# Mutations in an antibody Fv against a bacterial DUF3791 protein

The starting design is an antibody Fv, with a heavy chain (HC) and a light chain (LC), modelled against a bacterial DUF3791 domain-containing protein.

Starting design: VH: QVKLVESGGGVVQPGRSLRLSCEASGFTYRPYFTHWVRQAPGKGLEWVAVIDHKGTKKYYADSVKGRFTISRDNSKNTVFMQMDSLRAEDTAVYYCHRFVSTGEGVFDYWGQGTLVTVSS VL: DIQMTQSPSTLSASVGDRVTITCRASQSIDNYLAWYQQKAGKAPKLLIYKADELLSGVPSRFSGSGSETDFTLTISSLQPDDVATYYCQQTYPIPRTFGQGTKVEIK

Target: MNANPILLQKKYARVIEAFAQKAGLTLDNALDYFYHSEVYRLVREGVSDMHCMSDAYLADELMEEYQNG

Here is the predicted structure of the unmutated complex.
């Protein structure tokens, strides 16, 4: 269950780490980008099925957002 | 105007195939997922399948797994469901459905449905 | 797969009555539960998501509550326009299973 704040925070940390690796960013910069991203908003809101997706899927979506913006 | 329109329903014999289409128009926000939901005559709603915006994540209800294939053609704004090895229990109205969140609200969109009848 | 069990299957009440429909999940779904209204011959319509969040335009007599496995849809004062079948749906793990439905009628 991913609405629990602690479980969500752990999931966010894993997504941020994967994104940082893909993008060649520091963890601090990756963290800052994630929390301002559309990917974060969708996962937080829990409505558009993004909250069900794997850490790898979300990191790939975040990377795509980063490359387009 | 945002809308979804299903087509491709009809009457077929058991063991035959049909292909359903769900054409989308008017969406200005990225719709990440599109679902198929069916309803047998006089019965409840049953979730059937989902596809993501890229067509790379696809999931199916156990009742249709191995027989139905969801796909999409983004150049046509259309999601498809290929239904093979049809059975009498697949008789239903088939809806496509999107459940989306924007920064300003939550919206659900349904087509009006397309009827599939599987009978000998 | 998570099974969703609704109760009752049918419900008959008078205009103005408080109506309660329950939905039970076979395992915890946190608050990822939606309620739909379906009138005869029409596509379903979302009323409530995340257990208690009303969509814009849904009358305030509708409310949702619950978490984990036990959820309730309440109509505080039943109106003729509320005659419909109501479905719950869990919206976290795929597959997105529905309850079997509750038909609400006016006596």
């Amino acid at each position: 269950m991913n609405a629990n704040p602690i479980l969500l925070q752990k999931k966010y940390a894993r997504v941020i780490e994967a994104f940082a690796q893909k993008a060649g960013l520091t963890l601090d910069n990756a963290l800052d980008y994630f929390y301002h991203s559309e990917v974060y908003r969708l996962v937080r809101e829990g409505v558009s099925d993004m909250h069900c997706m794997s850490d790898a899927y979300l990191a790939d979506e975040l990377m795509e957002e980063y490359q387009n913006g | 105007q945002v809308k979804l329109v299903e087509s491709g329903g009809g009457v077929v014999q058991p063991g035959r195939s049909l292909r359903l289409s769900c054409e989308a128009s008017g969406f200005t926000y990225r719709p990440y997922f599109t679902h198929w939901v069916r309803q047998a005559p006089g019965k409840g709603l049953e979730w059937v399948a989902v596809i993501d915006h890229k067509g790379t994540k696809k999931y199916y209800a156990d009742s249709v797994k191995g027989r139905f294939t969801i796909s999409r053609d983004n150049s046509k704004n259309t999601v498809f469901m290929q239904m093979d090895s049809l059975r009498a229990e697949d008789t239903a109205v088939y809806y496509c459905h999107r459940f989306v969140s924007t920064g300003e609200g939550v919206f659900d969109y349904w087509g009006q449905g397309t009827l599939v009848t599987v009978s000998s | 797969d998570i099974q969703m069990t609704q109760s009752p299957s049918t419900l008959s009440a008078s205009v103005g009555d408080r109506v309660t429909i329950t939905c039970r999940a076979s395992q915890s779904i946190d608050n990822y539960l939606a309620w739909y209204q379906q009138k005869a011959g029409k596509a379903p319509k979302l009323l409530i998501y995340k257990a208690d969040e009303l969509l814009s335009g849904v009358p305030s007599r509708f409310s949702g509550s619950g978490s984990e496995t036990d959820f309730t849809l309440t109509i505080s004062s039943l109106q003729p326009d509320d005659v419909a079948t109501y479905y719950c749906q869990q919206t976290y793990p795929i597959p997105r299973t529905f309850g079997q439905g509750t038909k609400v009628e006016i006596k």

Numbering runs sequentially along each chain. Antibody residues carry HC or LC, and unprefixed residues belong to the target.

The Fv sits over the target loop around Val47 and Asp49. HC Phe33 lies against Asp49, Met50 and Met53, while HC His35 and LC Arg96 make polar contacts with Asp49. HC CDR2 faces the helix bearing Tyr57, Glu61 and Glu64, HC CDR3 meets Arg41, Glu45 and Val47, and the LC reaches Gly46 and His51.

All structures and outcomes here come from a model's prediction and scoring of the interface, not from an assay. Each variant is compared with the parent sequence, the best design so far, and replaces it only by ranking better.

## HC F33G + LC Y32E

Glycine replaces HC Phe33, which rests on Asp49, Met50 and Met53, and glutamate replaces LC Tyr32, which covers Gly46 and His51. The variant ranks far worse and cannot be placed reliably on the target. Losing two aromatic surfaces is the likely cause, though their shares cannot be separated.

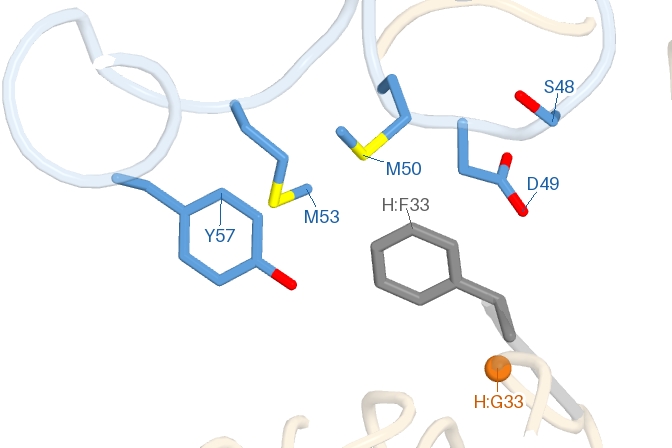
HC F33G, overlaid on the earlier pose, with the old side chain in gray, the new residue in orange and target residues including Asp49, Met50 and Met53 in blue. Throughout, dashed lines are the polar contacts of just the one model drawn; the text counts only contacts that most of the models share.

## HC H35S + HC D52L

HC His35, hydrogen-bonded to Asp49, becomes serine, and HC Asp52, hydrogen-bonded to Tyr57, becomes leucine. This is a much poorer predicted binder, with no dependable binding mode. Serine may be too short to reach Asp49, and a leucine side chain cannot form hydrogen bonds.

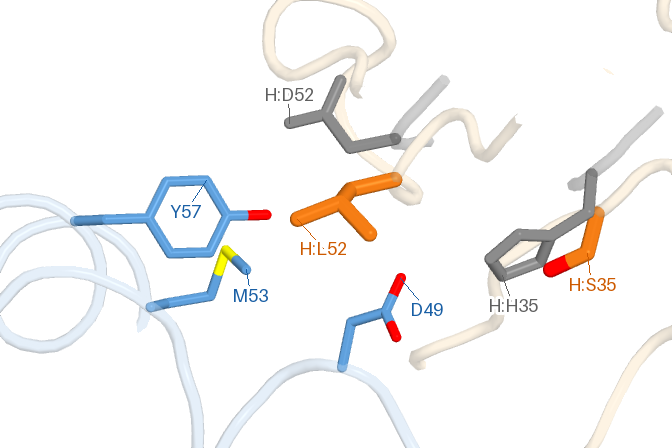
HC H35S + HC D52L near Asp49, Met53 and Tyr57.

## HC T102S + LC R96S

Serines replace HC Thr102, whose backbone bonds to Arg41, and LC Arg96, which forms a salt bridge with Asp49. The pair scores far below the parent sequence, and its placement is uncertain. Since serine retains the backbone groups at HC 102, the lost charge beside Asp49 is the likelier cause, though it is not tested alone.

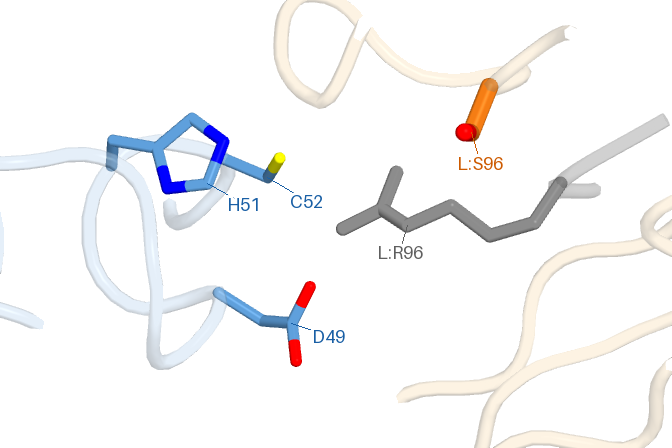
LC R96S beside Asp49, His51 and Cys52.

## HC Y59N + LC D30L

HC Tyr59, which grazes Met53, changes to asparagine, and LC Asp30, just within reach of Ala3 and Asn4, changes to leucine. The ranking is essentially unchanged, and neither mutation is kept. Neither new residue holds a lasting contact, while HC Pro31 takes over Leu42 and Met50 from HC Tyr32. The two original side chains probably contribute little.

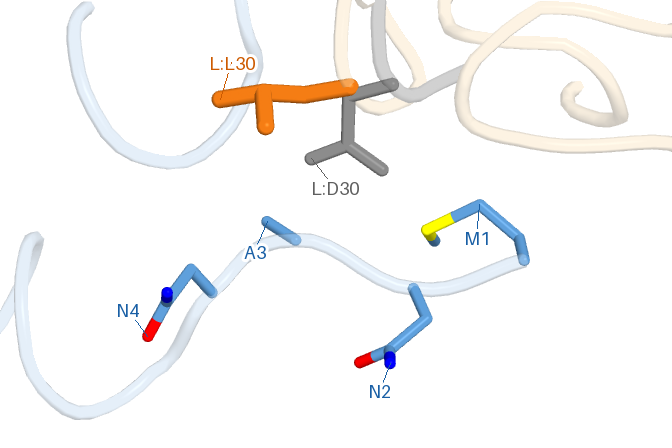
LC D30L by the target's N terminus, Met1 to Asn4.

## HC F33T + HC S101G

Threonine replaces the HC Phe33 ring over Asp49, Met50 and Met53. Glycine replaces HC Ser101, which hydrogen-bonds to Arg41 and Glu45 and touches Val47. The variant ranks far worse, and the model finds no convincing arrangement. Threonine presumably covers less of the methionines, while glycine removes a bonding hydroxyl and may loosen the loop.

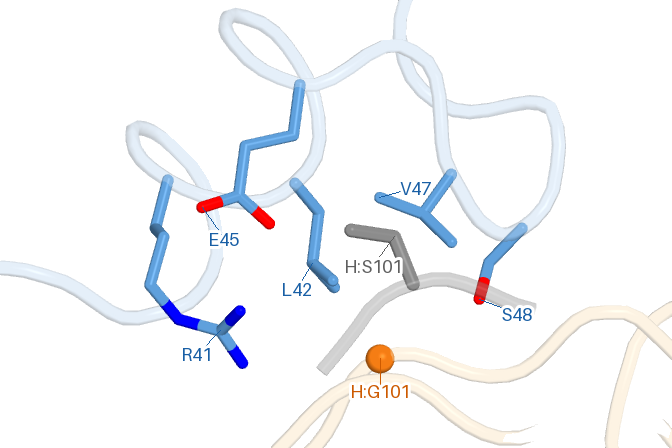
HC S101G with Arg41, Glu45 and Val47.

## HC P31I + LC Y92K

HC Pro31, which has no consistent target contact, becomes isoleucine, and LC Tyr92, which brushes His51 and Cys52, becomes lysine. The variant scores above the parent sequence, and both mutations carry forward.

HC Ile31 settles against Leu42 and Met50 in place of HC Tyr32, while LC Lys92 remains marginal. HC Arg30 gains a salt bridge to Glu65, and HC Lys54 now leans on Tyr57. A branched aliphatic side chain plausibly suits the leucine and methionine patch, but neither mutation is isolated.

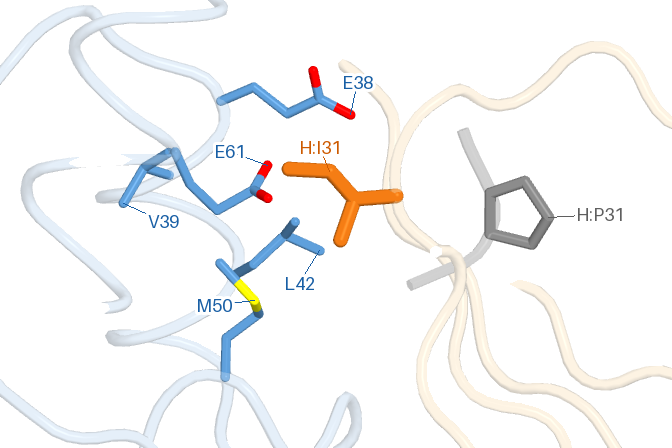
HC P31I near Leu42 and Met50, with the old binder overlaid on the new pose.

## LC Y32H + LC I94S

Histidine replaces LC Tyr32, now against Ala3, Gly46 and His51, and serine replaces LC Ile94, which contacts Cys52. The result is a poorer predicted binder. LC His32 retains only His51. LC Ser94 hydrogen-bonds to Asp49, but HC His35 loses its own bond there, so the variant seems to give up packing merely to exchange one polar partner for another.

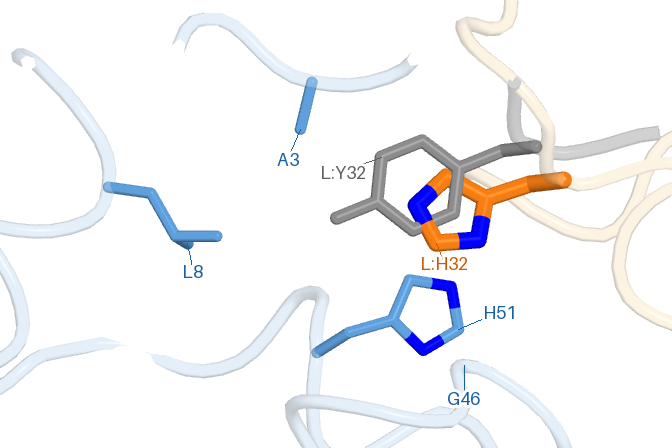
LC Y32H among Ala3, Leu8, Gly46 and His51.

## HC I31Y + LC K50Q

HC Ile31, on Leu42 and Met50, becomes tyrosine. LC Lys50, which bonds to the Arg44 backbone and lies along Glu45, becomes glutamine. Together they rank worse.

HC Tyr31 keeps the hydrophobic contacts, adds Glu38 and Glu61, and hydrogen-bonds to Glu65, while LC Gln50 bonds to the Glu45 backbone. However, HC Arg30 loses its salt bridges to Glu61 and Glu65. The larger ring may gain its contacts at its neighbor's expense.

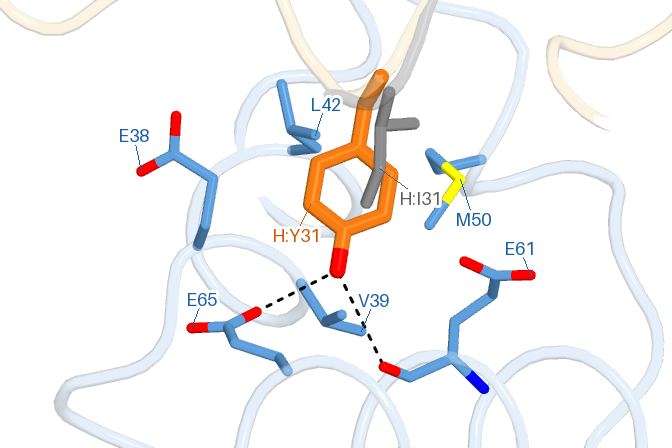
HC I31Y with Glu38, Leu42, Met50, Glu61 and Glu65.

## HC D52F + LC Y32A

Phenylalanine replaces HC Asp52, the hydrogen-bond partner of Tyr57, and alanine replaces LC Tyr32 over Ala3, Gly46 and His51. The variant scores far below the parent sequence and has no trustworthy pose. Added bulk and a lost bond at HC 52, lost surface at LC 32, or both could be responsible.

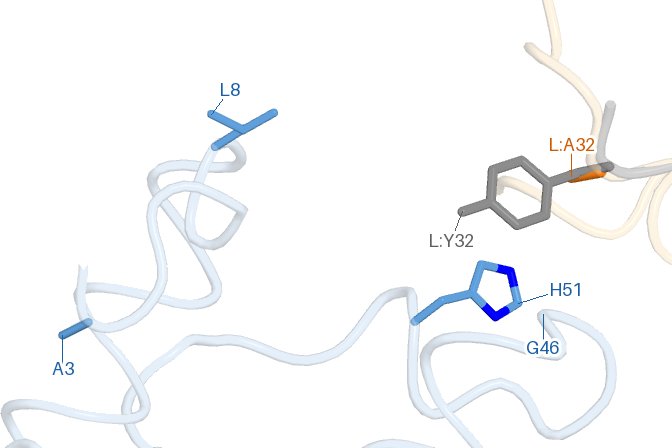
LC Y32A facing Ala3, Gly46 and His51.

## HC R30Y + HC T102V

HC Arg30, which pairs with Glu38, Glu61, Glu64 and Glu65, changes to tyrosine. HC Thr102, bonded through its backbone to Arg41, changes to valine. This variant ranks worse. HC Tyr30 only skims Glu65, and HC Val102 hardly reaches Arg41. Removing a positive charge from such an acidic patch probably accounts for some of the drop.

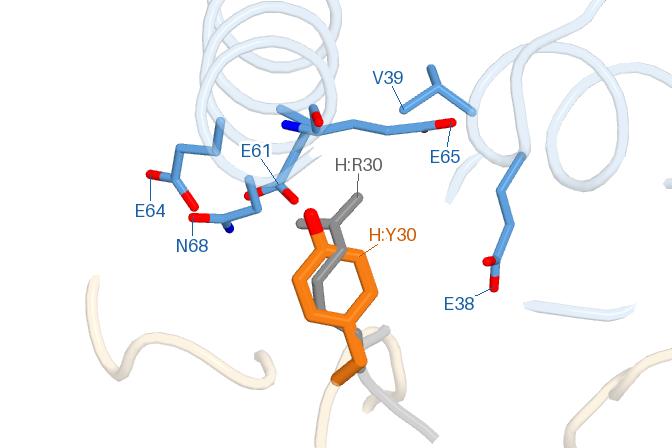
HC R30Y opposite Glu38, Glu61, Glu64 and Glu65.

## HC I31P + LC N31S

HC Ile31, against Leu42 and Met50, reverts to proline, and LC Asn31, against Asn2, becomes serine. The variant scores about level with the parent sequence and is not adopted.

HC Pro31 makes no stable contact, but HC Tyr32 engages Glu38 and Leu42, and LC Ser31 bonds to the Met1 backbone. These gains may offset the losses, which include the salt bridge from HC Arg30 to Glu65. Isoleucine therefore does not appear essential at HC 31.

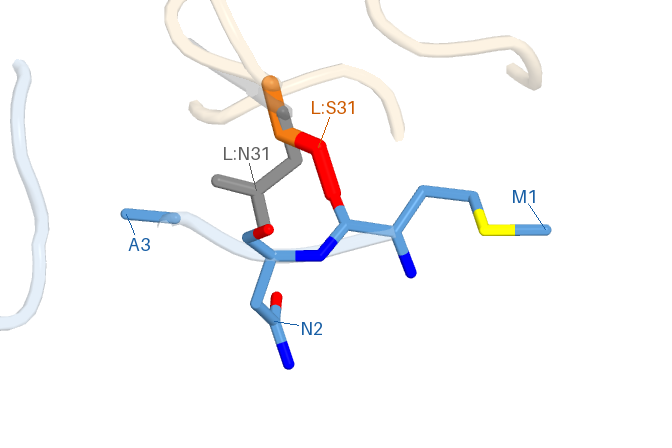
LC N31S next to Met1, Asn2 and Ala3.

## HC F33Y

This mutation adds a hydroxyl to HC Phe33, which sits against Ser48, Asp49, Met50 and Met53. It gives a poorer predicted binder. HC Tyr33 keeps most of that packing and hydrogen-bonds to Tyr57, but HC Lys54 loses contact with Tyr57, HC Tyr59 with Met53, and LC Asn31 with Asn2. Making room for the hydroxyl apparently costs more than the new bond returns.

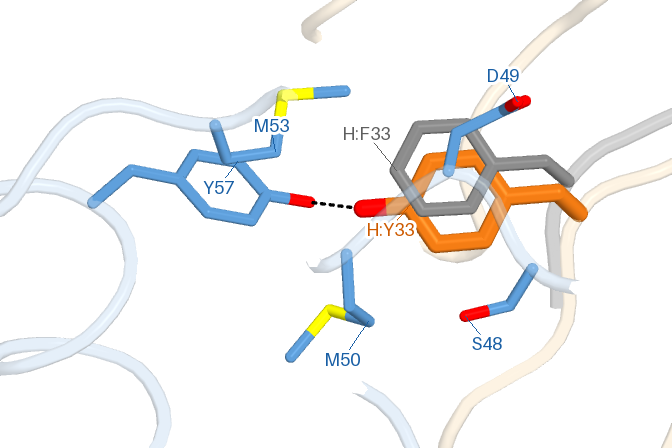
HC F33Y with Asp49, Met50, Met53 and Tyr57.

## HC I31Y + HC T56I

Tyrosine again replaces HC Ile31 on Leu42 and Met50, this time with isoleucine for HC Thr56, which lightly touches Tyr57. The combination scores below the parent sequence. HC Ile56 finds no regular partner. HC Tyr31 again bonds to Glu65 as HC Arg30 loses Glu61 and Glu65, and the repetition supports the idea that this tyrosine competes with the arginine.

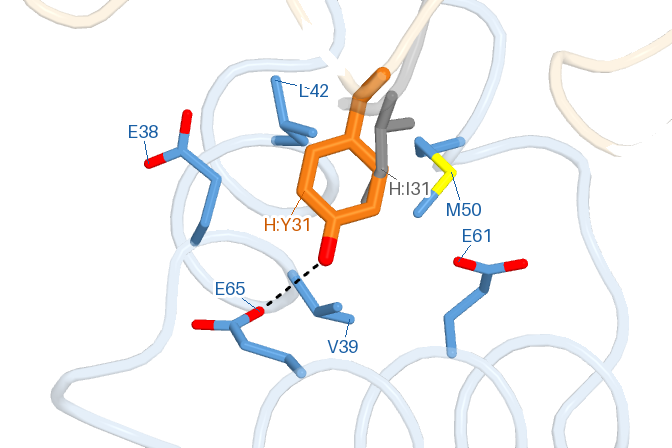
HC I31Y near Glu38, Leu42, Met50 and Glu65.

## HC F33K

Lysine takes the place of HC Phe33 against Ser48, Asp49, Met50 and Met53. The variant ranks far worse, and its position on the target is unresolved. Although Asp49 is close, a flexible charged chain seems a poor substitute for a flat nonpolar ring beside the methionines.

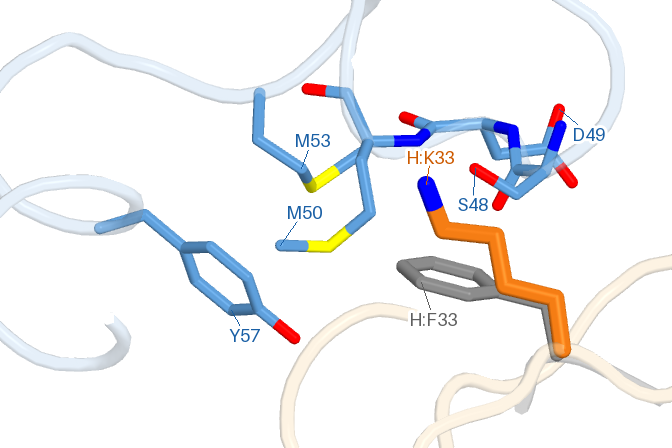
HC F33K, overlaid on the earlier pose, beside Asp49, Met50 and Met53.

## LC I94F

LC Ile94, in contact with Cys52, becomes phenylalanine. This is a better predicted binder and becomes the parent sequence. The ring spans both Asp49 and Cys52, probably filling the space beside the central loop more fully. The gain comes even though LC Tyr32 loses Ala3 and Gly46, and HC Tyr59 loses Met53.

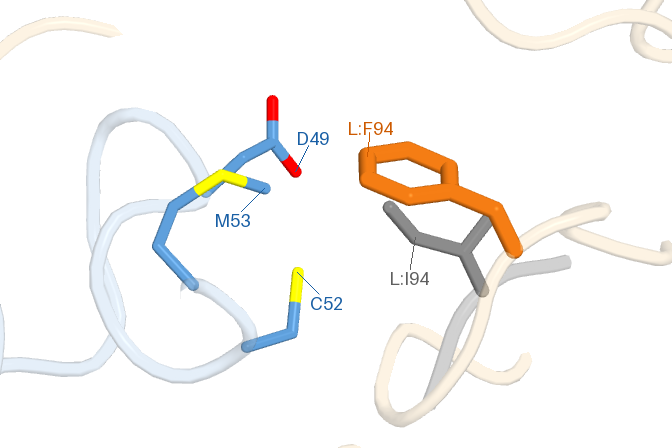
LC I94F with Asp49, Cys52 and Met53.

## HC F99L + LC R96K

Leucine replaces HC Phe99, which rests on Val47 and bonds to Ser48 through its backbone. Lysine replaces LC Arg96, the salt-bridge partner of Asp49. The variant ranks better, and both mutations are kept.

HC Leu99 still meets Val47, without the Ser48 bonds, and LC Lys96 preserves the salt bridge. LC Tyr32 regains Ala3 and Gly46, and LC Lys50 bonds to the Glu45 backbone. Smaller side chains of similar character may let the LC seat better, though either mutation could drive the gain.

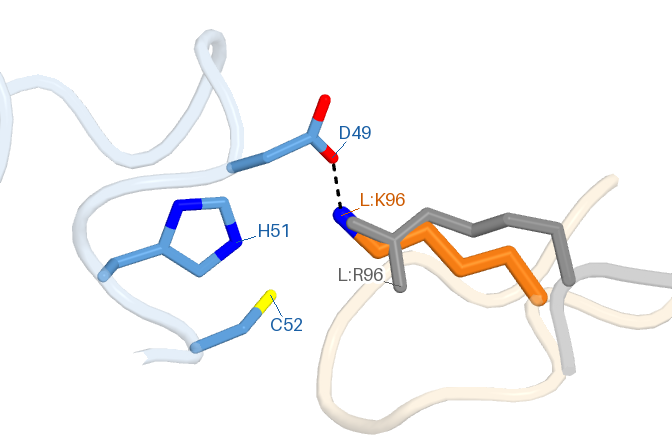
LC R96K near Asp49, His51 and Cys52.

## HC K57Q + HC G103R

HC Lys57, lying across Met53 and Tyr57, becomes glutamine, and HC Gly103, at the fringe of Arg41, becomes arginine. The ranking hardly moves, so the parent sequence stands.

HC Gln57 keeps the same contacts, suggesting that they need no charge. HC Arg103 forms a salt bridge with Glu38 but approaches the positive Arg41, which loses its bond to the HC Thr102 backbone. These effects may cancel.

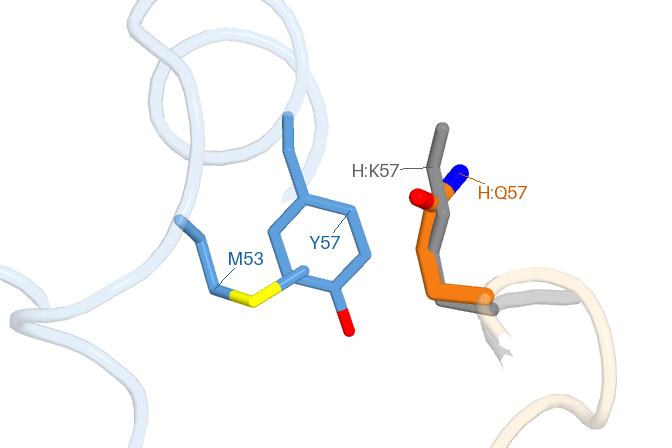
HC K57Q alongside Met53 and Tyr57.

## HC F33I + LC K92R

Isoleucine replaces HC Phe33 on Asp49, Met50 and Met53, and arginine replaces LC Lys92 at the edge of His51 and Cys52. The variant scores below the parent sequence. LC Arg92 stays peripheral, while HC Ile33 retains only Asp49. The lost methionine contacts suggest that this position needs shape and reach as well as hydrophobicity.

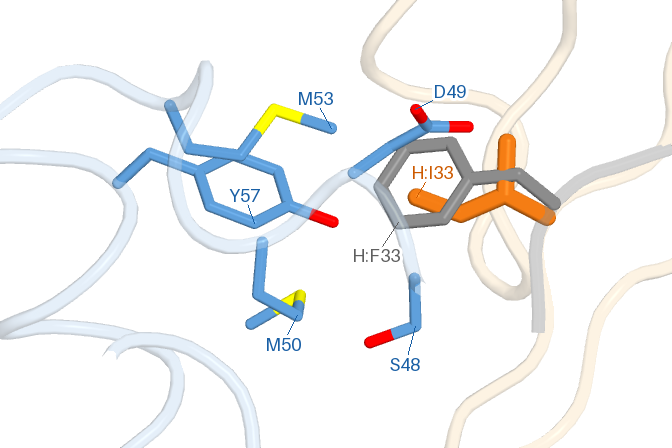
HC F33I facing Asp49, Met50 and Met53.

## HC P31I + HC F99L + LC Y92K + LC I94F + LC R96K

These five mutations make up the best design overall. It ranks far better than the starting design, and its interface is predicted with confidence.

Final design: VH: QVKLVESGGGVVQPGRSLRLSCEASGFTYRIYFTHWVRQAPGKGLEWVAVIDHKGTKKYYADSVKGRFTISRDNSKNTVFMQMDSLRAEDTAVYYCHRLVSTGEGVFDYWGQGTLVTVSS VL: DIQMTQSPSTLSASVGDRVTITCRASQSIDNYLAWYQQKAGKAPKLLIYKADELLSGVPSRFSGSGSETDFTLTISSLQPDDVATYYCQQTKPFPKTFGQGTKVEIK

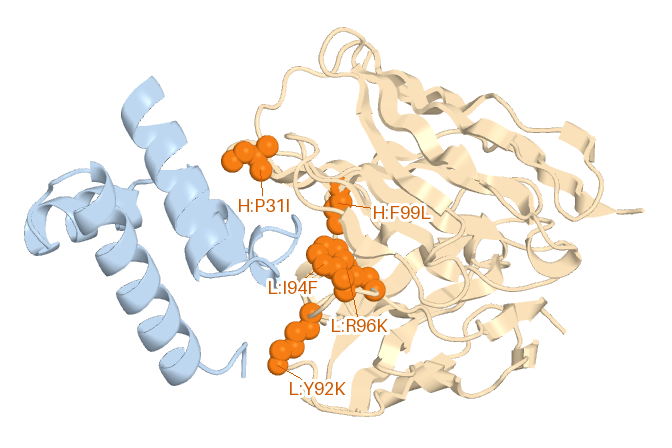
The whole final complex, with the target in pale blue, the Fv in pale orange and side chains that differ from the start as orange spheres.

## What the target wants from a binder

The predictions favor a close fit around the target segment from Val47 to Met53. Phenylalanine is preferred at HC 33, where tyrosine and lysine each rank lower alone, as do the paired variants containing glycine, threonine or isoleucine. Asp49 is best served by a positive charge at LC 96, a hydrogen-bond partner such as HC His35, and phenylalanine at LC 94, which also covers Cys52. Leucine at HC 99 suffices for Val47.

Around this center, the favored designs place HC Arg30 and HC Lys54 against the target's glutamates, HC Asp52 by Tyr57, HC Ser101 by Arg41 and Glu45, and LC Tyr32 over His51. Isoleucine at HC 31 suits Leu42 and Met50, though proline can be tolerated. Support for these outer positions comes from modelled contacts and paired mutations, so it is less certain.

The predictions argue against shrinking the aromatics at HC 33 and LC 32, putting bulky nonpolar residues at HC 52, or removing the positive charges at HC 30 and LC 96. They also disfavor new hydrogen bonds that come at the cost of a neighbor's contacts, as seen with tyrosine at HC 31 and HC 33.